The starting design is an antibody Fv set against an L7Ae/L30e/S12e/Gadd45 family ribosomal protein from Bacillota. Every structure and binding effect described here comes from computed models of the complex, not from measurement.

Target: MVNKIYSMIGIANRAGYLKVGETACVNAIKKNKAKIVLIADDASFNTKKKFVNMCNSKNIAFKIFGKKDEIGYSIGKSSISILAVCNNEFLNGFLKLFDGVSPENN

Starting design: VH: EVQLVESGGGLVQPGGSLRLSCAASGFTVSKNYIHWVRQAPGKGLEWVARISRGGKTTRYADSVKGRFTISADTSKNTAYLQMNSLRAEDTAVYYCAKGQVVEESGPLGVWGQGTLVTVSS VL: DIQMTQSPSSLSASVGDRVTITCRASQDIRYGSMNLVAWYQQKPGKAPKLLIYWGKALTSGVPSRFSGSGSGTDFTLTISSLQPEDFATYYCQQGLSSPVTFGQGTKVEIK

Predicted structure:
């Protein structure tokens, strides 16, 4: 399941539907282009709080997931703490995958 | 603007039934976790039930299992709580609350104003 | 099920006082790097309002006099200088597993 998530990140990147890094993600959220924001679990607490507060204020989906290095690797980069998916079909694909990794699943 | 509005509360006798509605605006019910939380007069908050995105799964507090059913109608953007076999201890203000899009038990960021259910003879 | 035990049940305080409310979970409620505890404020006749999530993250628009601390099983909500609008009942909530559970509440009253 986790490997499928990283693969979908790679596919979304090649399709041109990702905004990568803090500045690009802030802009995508503010312009209502972000459909889901993916945040590495090992991102700093302040980074996680900032983006979750932004997403909640805009009613934008988010998921804290994975590691910076693995997220970066999936798109040919070294370390990525945050990215925004800007396409509804990919949003639905990610939501389907994430239903299998919820920490509250019990 | 994200809002939730409950309705359907009222006075009912023990053993009776009521259906509560939770009408949502500013977001899509079927794409979010929706919870019901109740509060008996002068008492604390008690979680009652939740429904997942798309209605795939439901969860209930033990105190209401078998008597209450949570559901949603995508065409009306509304969640429901069907309450059967009501008891005096079910008397409470019933709130619906929006959970997260992805996380099923995450913080409850948006609440309705509540609807009162009174179960008495 | 995870029980949340909140104390005190009530307290009396004056404007300007420092107020501390504690909440203890019956088991560790960490997930990854986050403590899955939320704090709510409720005024009479109103719905609860989310103040803090992940034990210490302030929701947008919440005044900085509110803070959360703690780890694992023991958590604290602090109001550094109580204001007139802060007289309310406060609840903690665990978000690790279903059923979602709340503390029994702490009523903060005018002395």
């Amino acid at each position: 399941m986790v490997n499928k998530i990283y693969s979908m990140i790679g596919i979304a990147n090649r399709a041109g539907y990702l905004k990568v890094g803090e500045t690009a993600c802030v802009n995508a959220i503010k312009k209502n282009k972000a459909k889901i924001v993916l945040i590495a679990d090992d991102a700093s607490f302040n980074t996680k709080k900032k983006f979750v507060n932004m997403c909640n204020s805009k009613n934008i989906a988010f998921k804290i997931f994975g590691k910076k290095d693995e997220i970066g690797y999936s798109i040919g980069k070294s370390s990525i703490s945050i990215l925004a998916v800007c396409n509804n079909e990919f949003l639905n694909g990610f939501l389907k995958l994430f239903d299998g990794v919820s920490p509250e699943n019990n | 603007e994200v809002q939730l509005v409950e309705s359907g509360g009222g006075l009912v006798q023990p053993g009776g039934s009521l259906r509560l509605s939770c009408a949502a605006s500013g977001f899509t019910v079927s794409k979010n976790y929706i919870h019901w939380v109740r509060q008996a007069p002068g008492k604390g908050l008690e979680w009652v039930a939740r429904i997942s995105r798309g209605g795939k799964t439901t969860r209930y507090a033990d105190s209401v299992k078998g008597r209450f059913t949570i559901s949603a109608d995508t065409s009306k953007n509304t969640a429901y709580l069907q309450m059967n076999s009501l008891r005096a201890e079910d008397t409470a203000v019933y709130y619906c609350a929006k959970g997260q899009v992805v996380e099923e038990s995450g913080p409850l960021g948006v609440w309705g104003q509540g609807t009162l259910v009174t179960v008495s003879s | 099920d995870i029980q949340m035990t909140q104390s005190p049940s009530s307290l009396s305080a004056s404007v300007g006082d420092r107020v501390t409310i504690t909440c203890r979970a019956s088991q560790d409620i960490r997930y990854g790097s986050m403590n899955l505890v939320a704090w709510y404020q409720q005024k009479p006749g109103k719905a609860p309002k989310l103040l803090i999530y992940w034990g210490k993250a302030l929701t947008s628009g919440v005044p900085s006099r509110f803070s959360g601390s703690g780890s694992g099983t023991d958590f604290t909500l602090t109001i550094s200088s109580l204001q007139p609008e802060d007289f309310a009942t406060y609840y903690c909530q665990q978000g690790l597993s279903s059923p979602v559970t709340f503390g029994q509440g702490t009523k903060v009253e005018i002395k």

Numbering is sequential along each chain; binder residues carry VH or VL, and unprefixed residues are the target's. VL Tyr53 and VL Trp54 lie against the helix bearing Phe45, Lys48, Val52 and Asn53. CDR-H3 covers Ala61 to Lys63 and reaches Leu95 and Phe98. Salt bridges join VH Glu103 to Lys63 and VH Arg53 to Asp99. Each mutant is built on the best design so far, called the template, and compared with it.

After VH Arg59→Lys + VL Tyr31→Phe, the binder is predicted to bind more loosely. In the template, VH Arg59 hydrogen-bonds to the backbone of Asn106 and VL Tyr31 rests on Pro103. The mutant cannot be placed reliably, and neither mutation can be singled out.

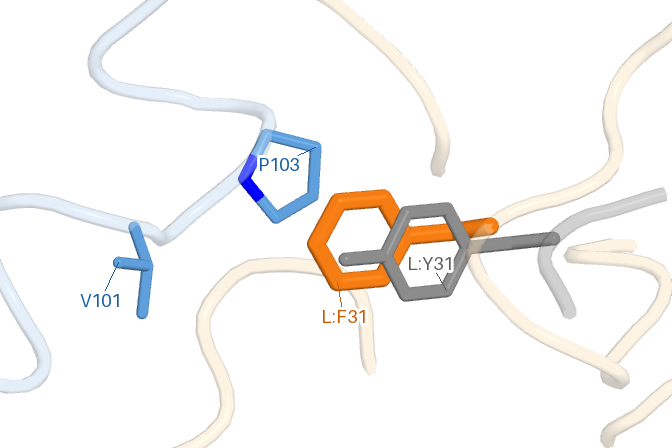
VL Tyr31→Phe near target Val101 and Pro103, with the old side chain gray, the new one orange and target residues blue. These views use one predicted model apiece and draw its polar contacts as dashes; some don't hold up in repeat predictions, and the text doesn't count them.

Taken alone, VL Ser98→Phe is predicted to bind less tightly than the template. The serine only grazes target Glu104. A large ring may be hard to accommodate here, but no dependable pose is available to show this.

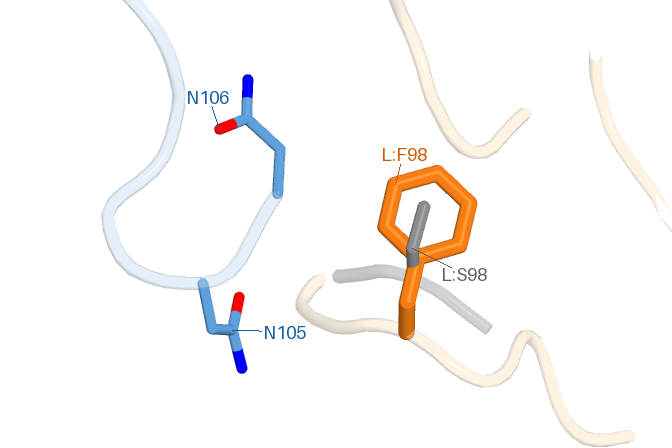
VL Ser98→Phe beside target Asn105 and Asn106.

Once VL Leu58→Phe is made, the predicted interaction is undermined. The leucine bonds to Asn53 through its backbone, which a larger side chain would not obviously help. Bulk may disturb the loop, though the mutant's placement is uncertain.

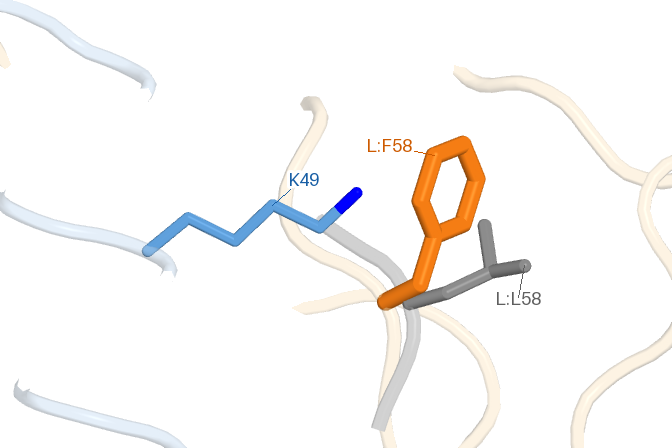
VL Leu58→Phe near target Lys49.

With VH Gly106→Tyr, the binder is expected to bind about as before. Neither residue makes a lasting contact with the target, and the template keeps glycine.

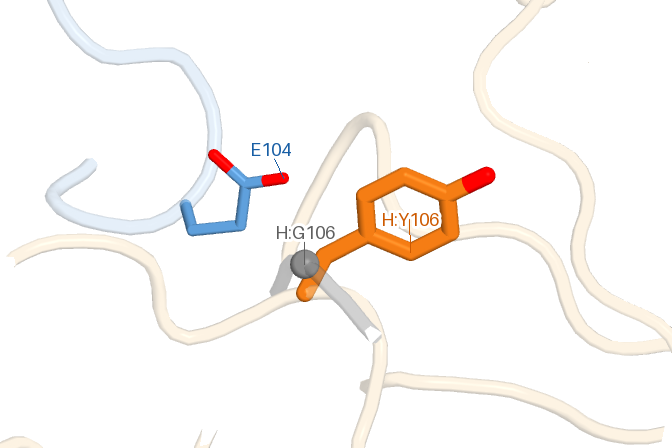
VH Gly106→Tyr with target Glu104.

For the VH Glu104→Leu mutant, predicted affinity stays level. Leucine retains the contact with target Glu104 and adds Ser102, while VH Val102 and VH Glu103 settle against Phe62. The extra packing brings no evident benefit, and the mutation is not kept.

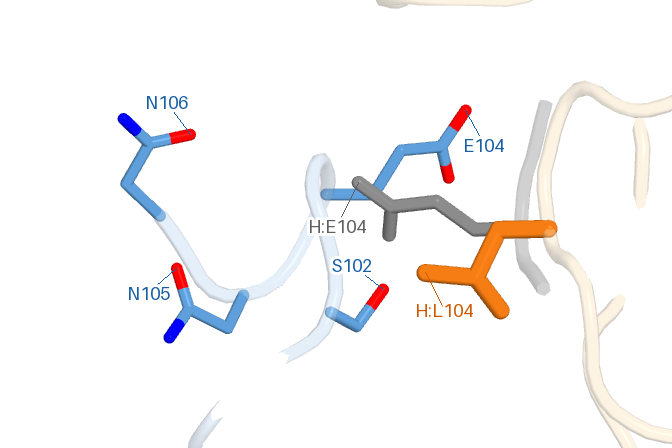
VH Glu104→Leu among target Ser102, Glu104, Asn105 and Asn106.

VH Gly106→Gln improves predicted binding and enters the template. Like glycine, the glutamine has no steady partner in this model, but VH Gln100 gains a hydrogen bond to Asn56. The benefit may therefore be indirect, arising from the shape of CDR-H3.

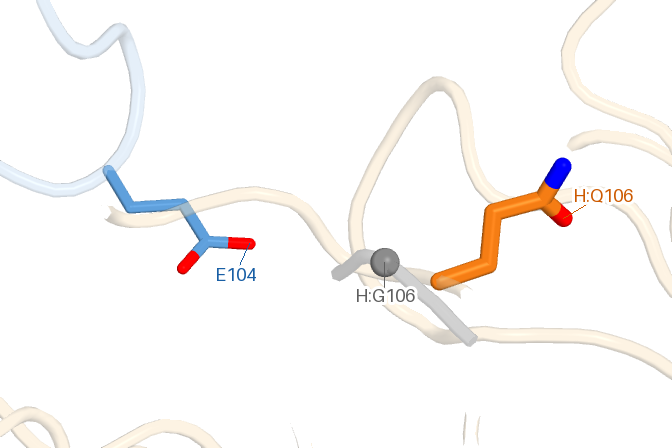
VH Gly106→Gln with target Glu104.

After VH Glu103→Arg + VL Ser98→Phe, the binder is expected to hold the target more loosely. VH Glu103 only brushes Lys63 and Ser102 in this template, and arginine finds no stable partner. VL Ser98 gives up a hydrogen bond to target Glu104 as phenylalanine packs against Asn105, and VL Ser33 loses its bonds to Asp41. Repulsion between the arginine and Lys63 is plausible, but the phenylalanine is already unfavorable alone in the starting design.

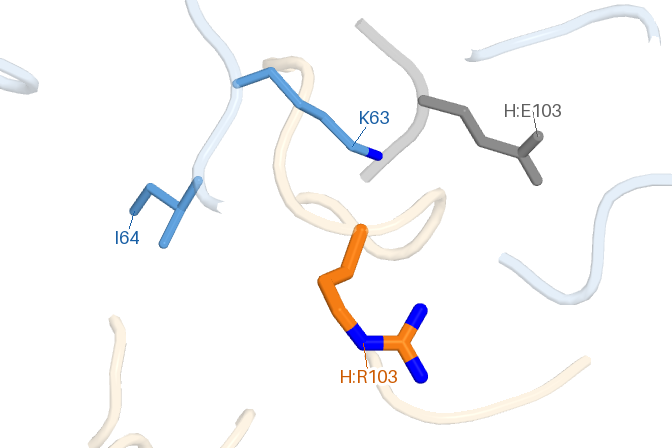
VH Glu103→Arg near target Lys63 and Ile64, with the old binder laid onto the new pose.

On its own, VL Tyr53→Arg is predicted to bind far less tightly than the template. This framework tyrosine lies against Val52 and Asn53 and hydrogen-bonds to the latter. The mutant has no trustworthy pose, but a flexible cation is presumably a poor substitute for a ring on this lysine-rich helix.

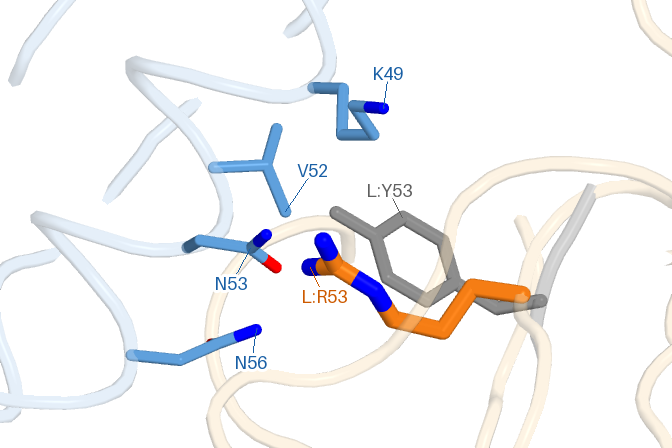
VL Tyr53→Arg laid onto the earlier pose, with target Lys49, Val52, Asn53 and Asn56.

Once VL Gly32→Gln + VL Ser33→Asp are made, the modelled interaction is strengthened, and both are carried forward. Glutamine packs against Asp41, which glycine scarcely reaches. Aspartate exchanges serine's hydrogen bonds to Asp41 and Lys48 for a salt bridge with Lys48, packing on Phe45 and a bond to its backbone. VH Val2 and VH Gly26 also pick up Asn59. Negative charge should suit the start of a helix beside a lysine, although the two mutations' contributions are not separated.

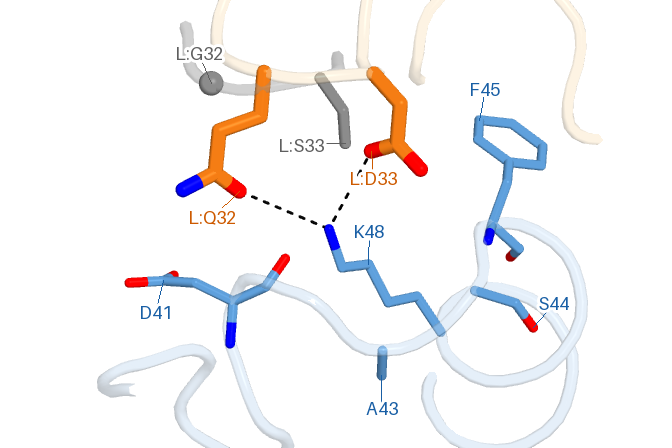
VL Gly32→Gln + VL Ser33→Asp near target Asp41, Phe45 and Lys48, with the old binder laid onto the new pose.

With VH Glu103→Gly, the binder is expected to bind less readily. In the current template, the glutamate touches Phe62, pairs with Lys63 and hydrogen-bonds to the backbone of Ile64. Glycine offers only a backbone bond to Lys63. CDR-H3 finds other packing, but this apparently fails to offset the missing side chain and the VL packing lost at Asn53 and Phe45.

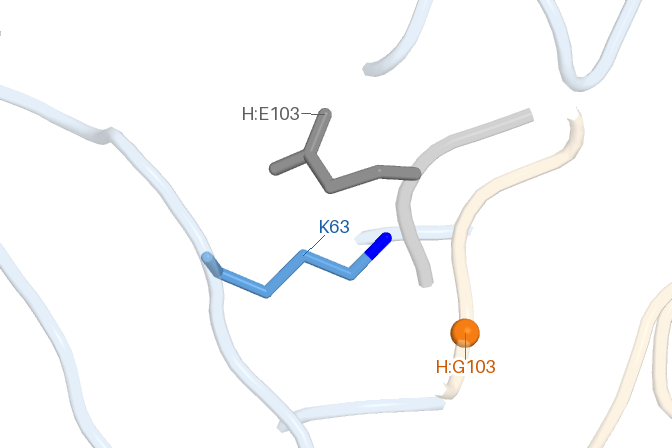
VH Glu103→Gly beside target Lys63, with the old binder laid onto the new pose.

For the VL Leu58→Ala mutant, computed affinity stays level, and leucine is retained. The backbone bond to Asn53 survives. Together with the phenylalanine mutant, this suggests a position that works through its main chain and tolerates trimming better than enlargement.

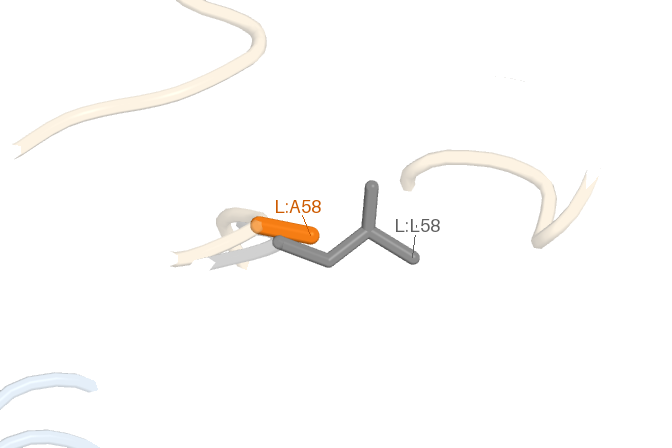
VL Leu58→Ala, with no target residue close enough to be drawn.

VL Gln32→Trp improves modelled binding and joins the template. Where glutamine packs only against Asp41, tryptophan spans Asp41, Asp42 and Lys67 and hydrogen-bonds to Asp41. VL Tyr31 also engages Asp41, and VH Val102 reaches Leu95. The broad indole probably covers this loop surface more fully.

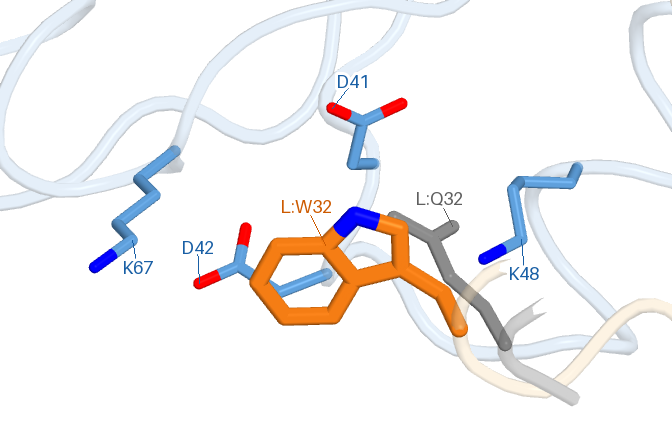
VL Gln32→Trp among target Asp41, Asp42, Lys48 and Lys67.

After VL Trp54→Phe, the binder is predicted to bind far more loosely. Tryptophan sits among Phe45, Lys48, Val52 and Ile64, whereas phenylalanine holds no steady contact. The pose shifts, and CDR-H3 loses contacts with Asn56, Lys63 and Leu95. The larger ring thus appears to anchor the Fv, with aromatic character alone insufficient.

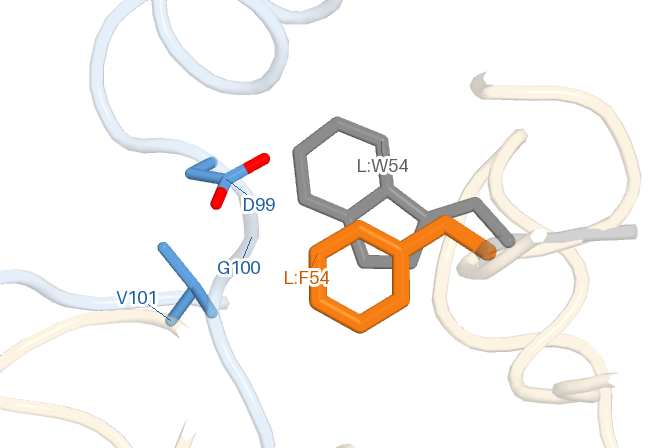
VL Trp54→Phe with target Asp99, Gly100 and Val101, the old binder laid onto the new pose.

The VL Asp33→Ser + VL Thr59→Gln mutant is expected to bind far less tightly than the template. Serine hydrogen-bonds to Asp41 and Lys48 but forfeits the salt bridge and the Phe45 contacts. The binder shifts, losing CDR-H3 contacts with Lys63 and Leu95. Either residue at VL position 59 merely skims Asn53, so losing aspartate is the likelier cause, though this is not isolated.

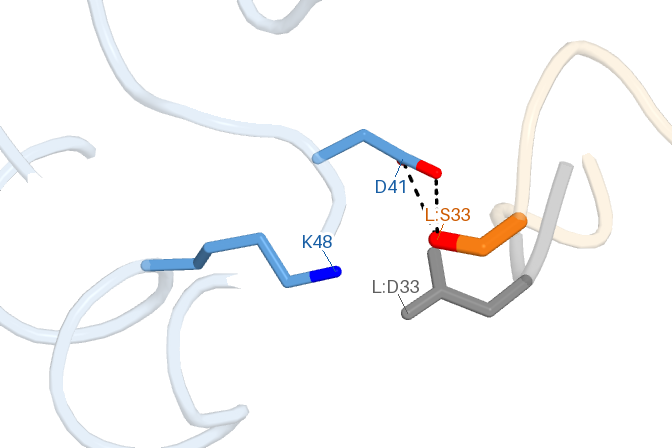
VL Asp33→Ser near target Asp41 and Lys48, with the old binder laid onto the new pose.

Once VH Arg59→Asn is made, the predicted interaction is preserved, and the template stands. Arginine here has only a glancing contact with target Glu104, asparagine has no lasting one, and VH Glu104 gains packing against Ser102. The position seems peripheral.

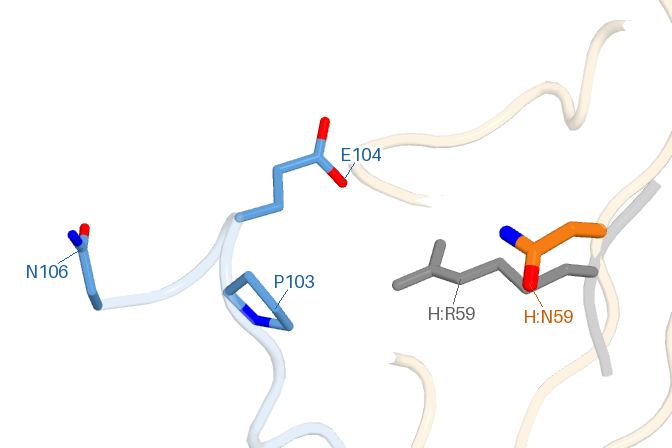
VH Arg59→Asn near target Pro103, Glu104 and Asn106.

With VH Gln106→His, the binder is expected to bind more readily, and this mutant becomes the template. By now the glutamine hydrogen-bonds to Asn56 and touches Phe62, and histidine does the same. Bonds from VH Val102 to Lys63 and from VL Trp32 to Asp41 are lost, so the contacts do not explain the gain.

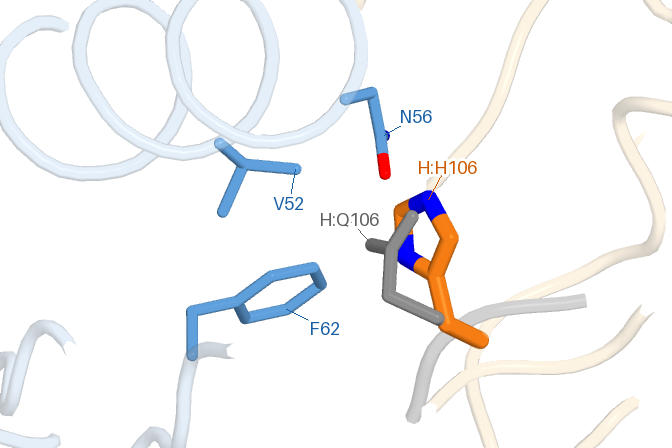
VH Gln106→His beside target Val52, Asn56 and Phe62.

For the VH Gln100→Phe mutant, predicted affinity falls. Phenylalanine packs against Val52, Asn56 and Phe62 but cannot make glutamine's hydrogen bond to Asn56. VH Glu103 loses its salt bridge, VH Val101 leaves Leu95, and VH His106 leaves Phe62. The ring probably gains its packing at its neighbors' expense.

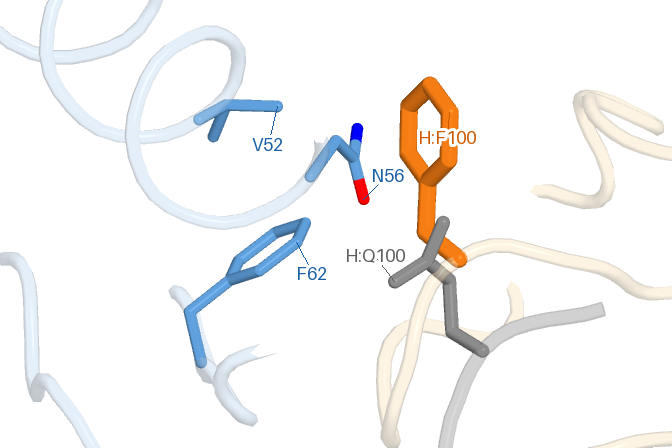
VH Gln100→Phe beside target Val52, Asn56 and Phe62.

The best design carries VH Gly106→His + VL Gly32→Trp + VL Ser33→Asp. It is predicted to bind far better than the starting design, with a confidently modelled interface.

Final design: VH: EVQLVESGGGLVQPGGSLRLSCAASGFTVSKNYIHWVRQAPGKGLEWVARISRGGKTTRYADSVKGRFTISADTSKNTAYLQMNSLRAEDTAVYYCAKGQVVEESHPLGVWGQGTLVTVSS VL: DIQMTQSPSSLSASVGDRVTITCRASQDIRYWDMNLVAWYQQKPGKAPKLLIYWGKALTSGVPSRFSGSGSGTDFTLTISSLQPEDFATYYCQQGLSSPVTFGQGTKVEIK

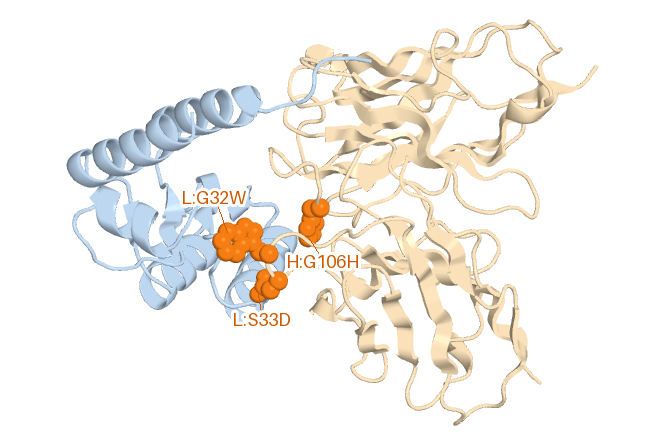
The final complex, with the target pale blue, the binder pale orange and side chains that differ from the start as orange spheres.

The predictions favor an aromatic core against the target helix: tryptophan at VL 54 among Phe45, Lys48, Val52 and Ile64, and tyrosine at VL 53 over Val52 and Asn53. They favor acidic side chains facing lysines, with VH Glu103 at Lys63 and, on the evidence of paired mutations, VL Asp33 at Lys48. A broad ring suits VL 32 over Asp41, Asp42 and Lys67, while polar residues able to bond to Asn56 and lie against Phe62 suit VH 100 and VH 106. The changes to avoid are shrinking VL Trp54, putting arginine at VL 53, removing either acid, and introducing phenylalanine at VL 58, VL 98 or VH 100.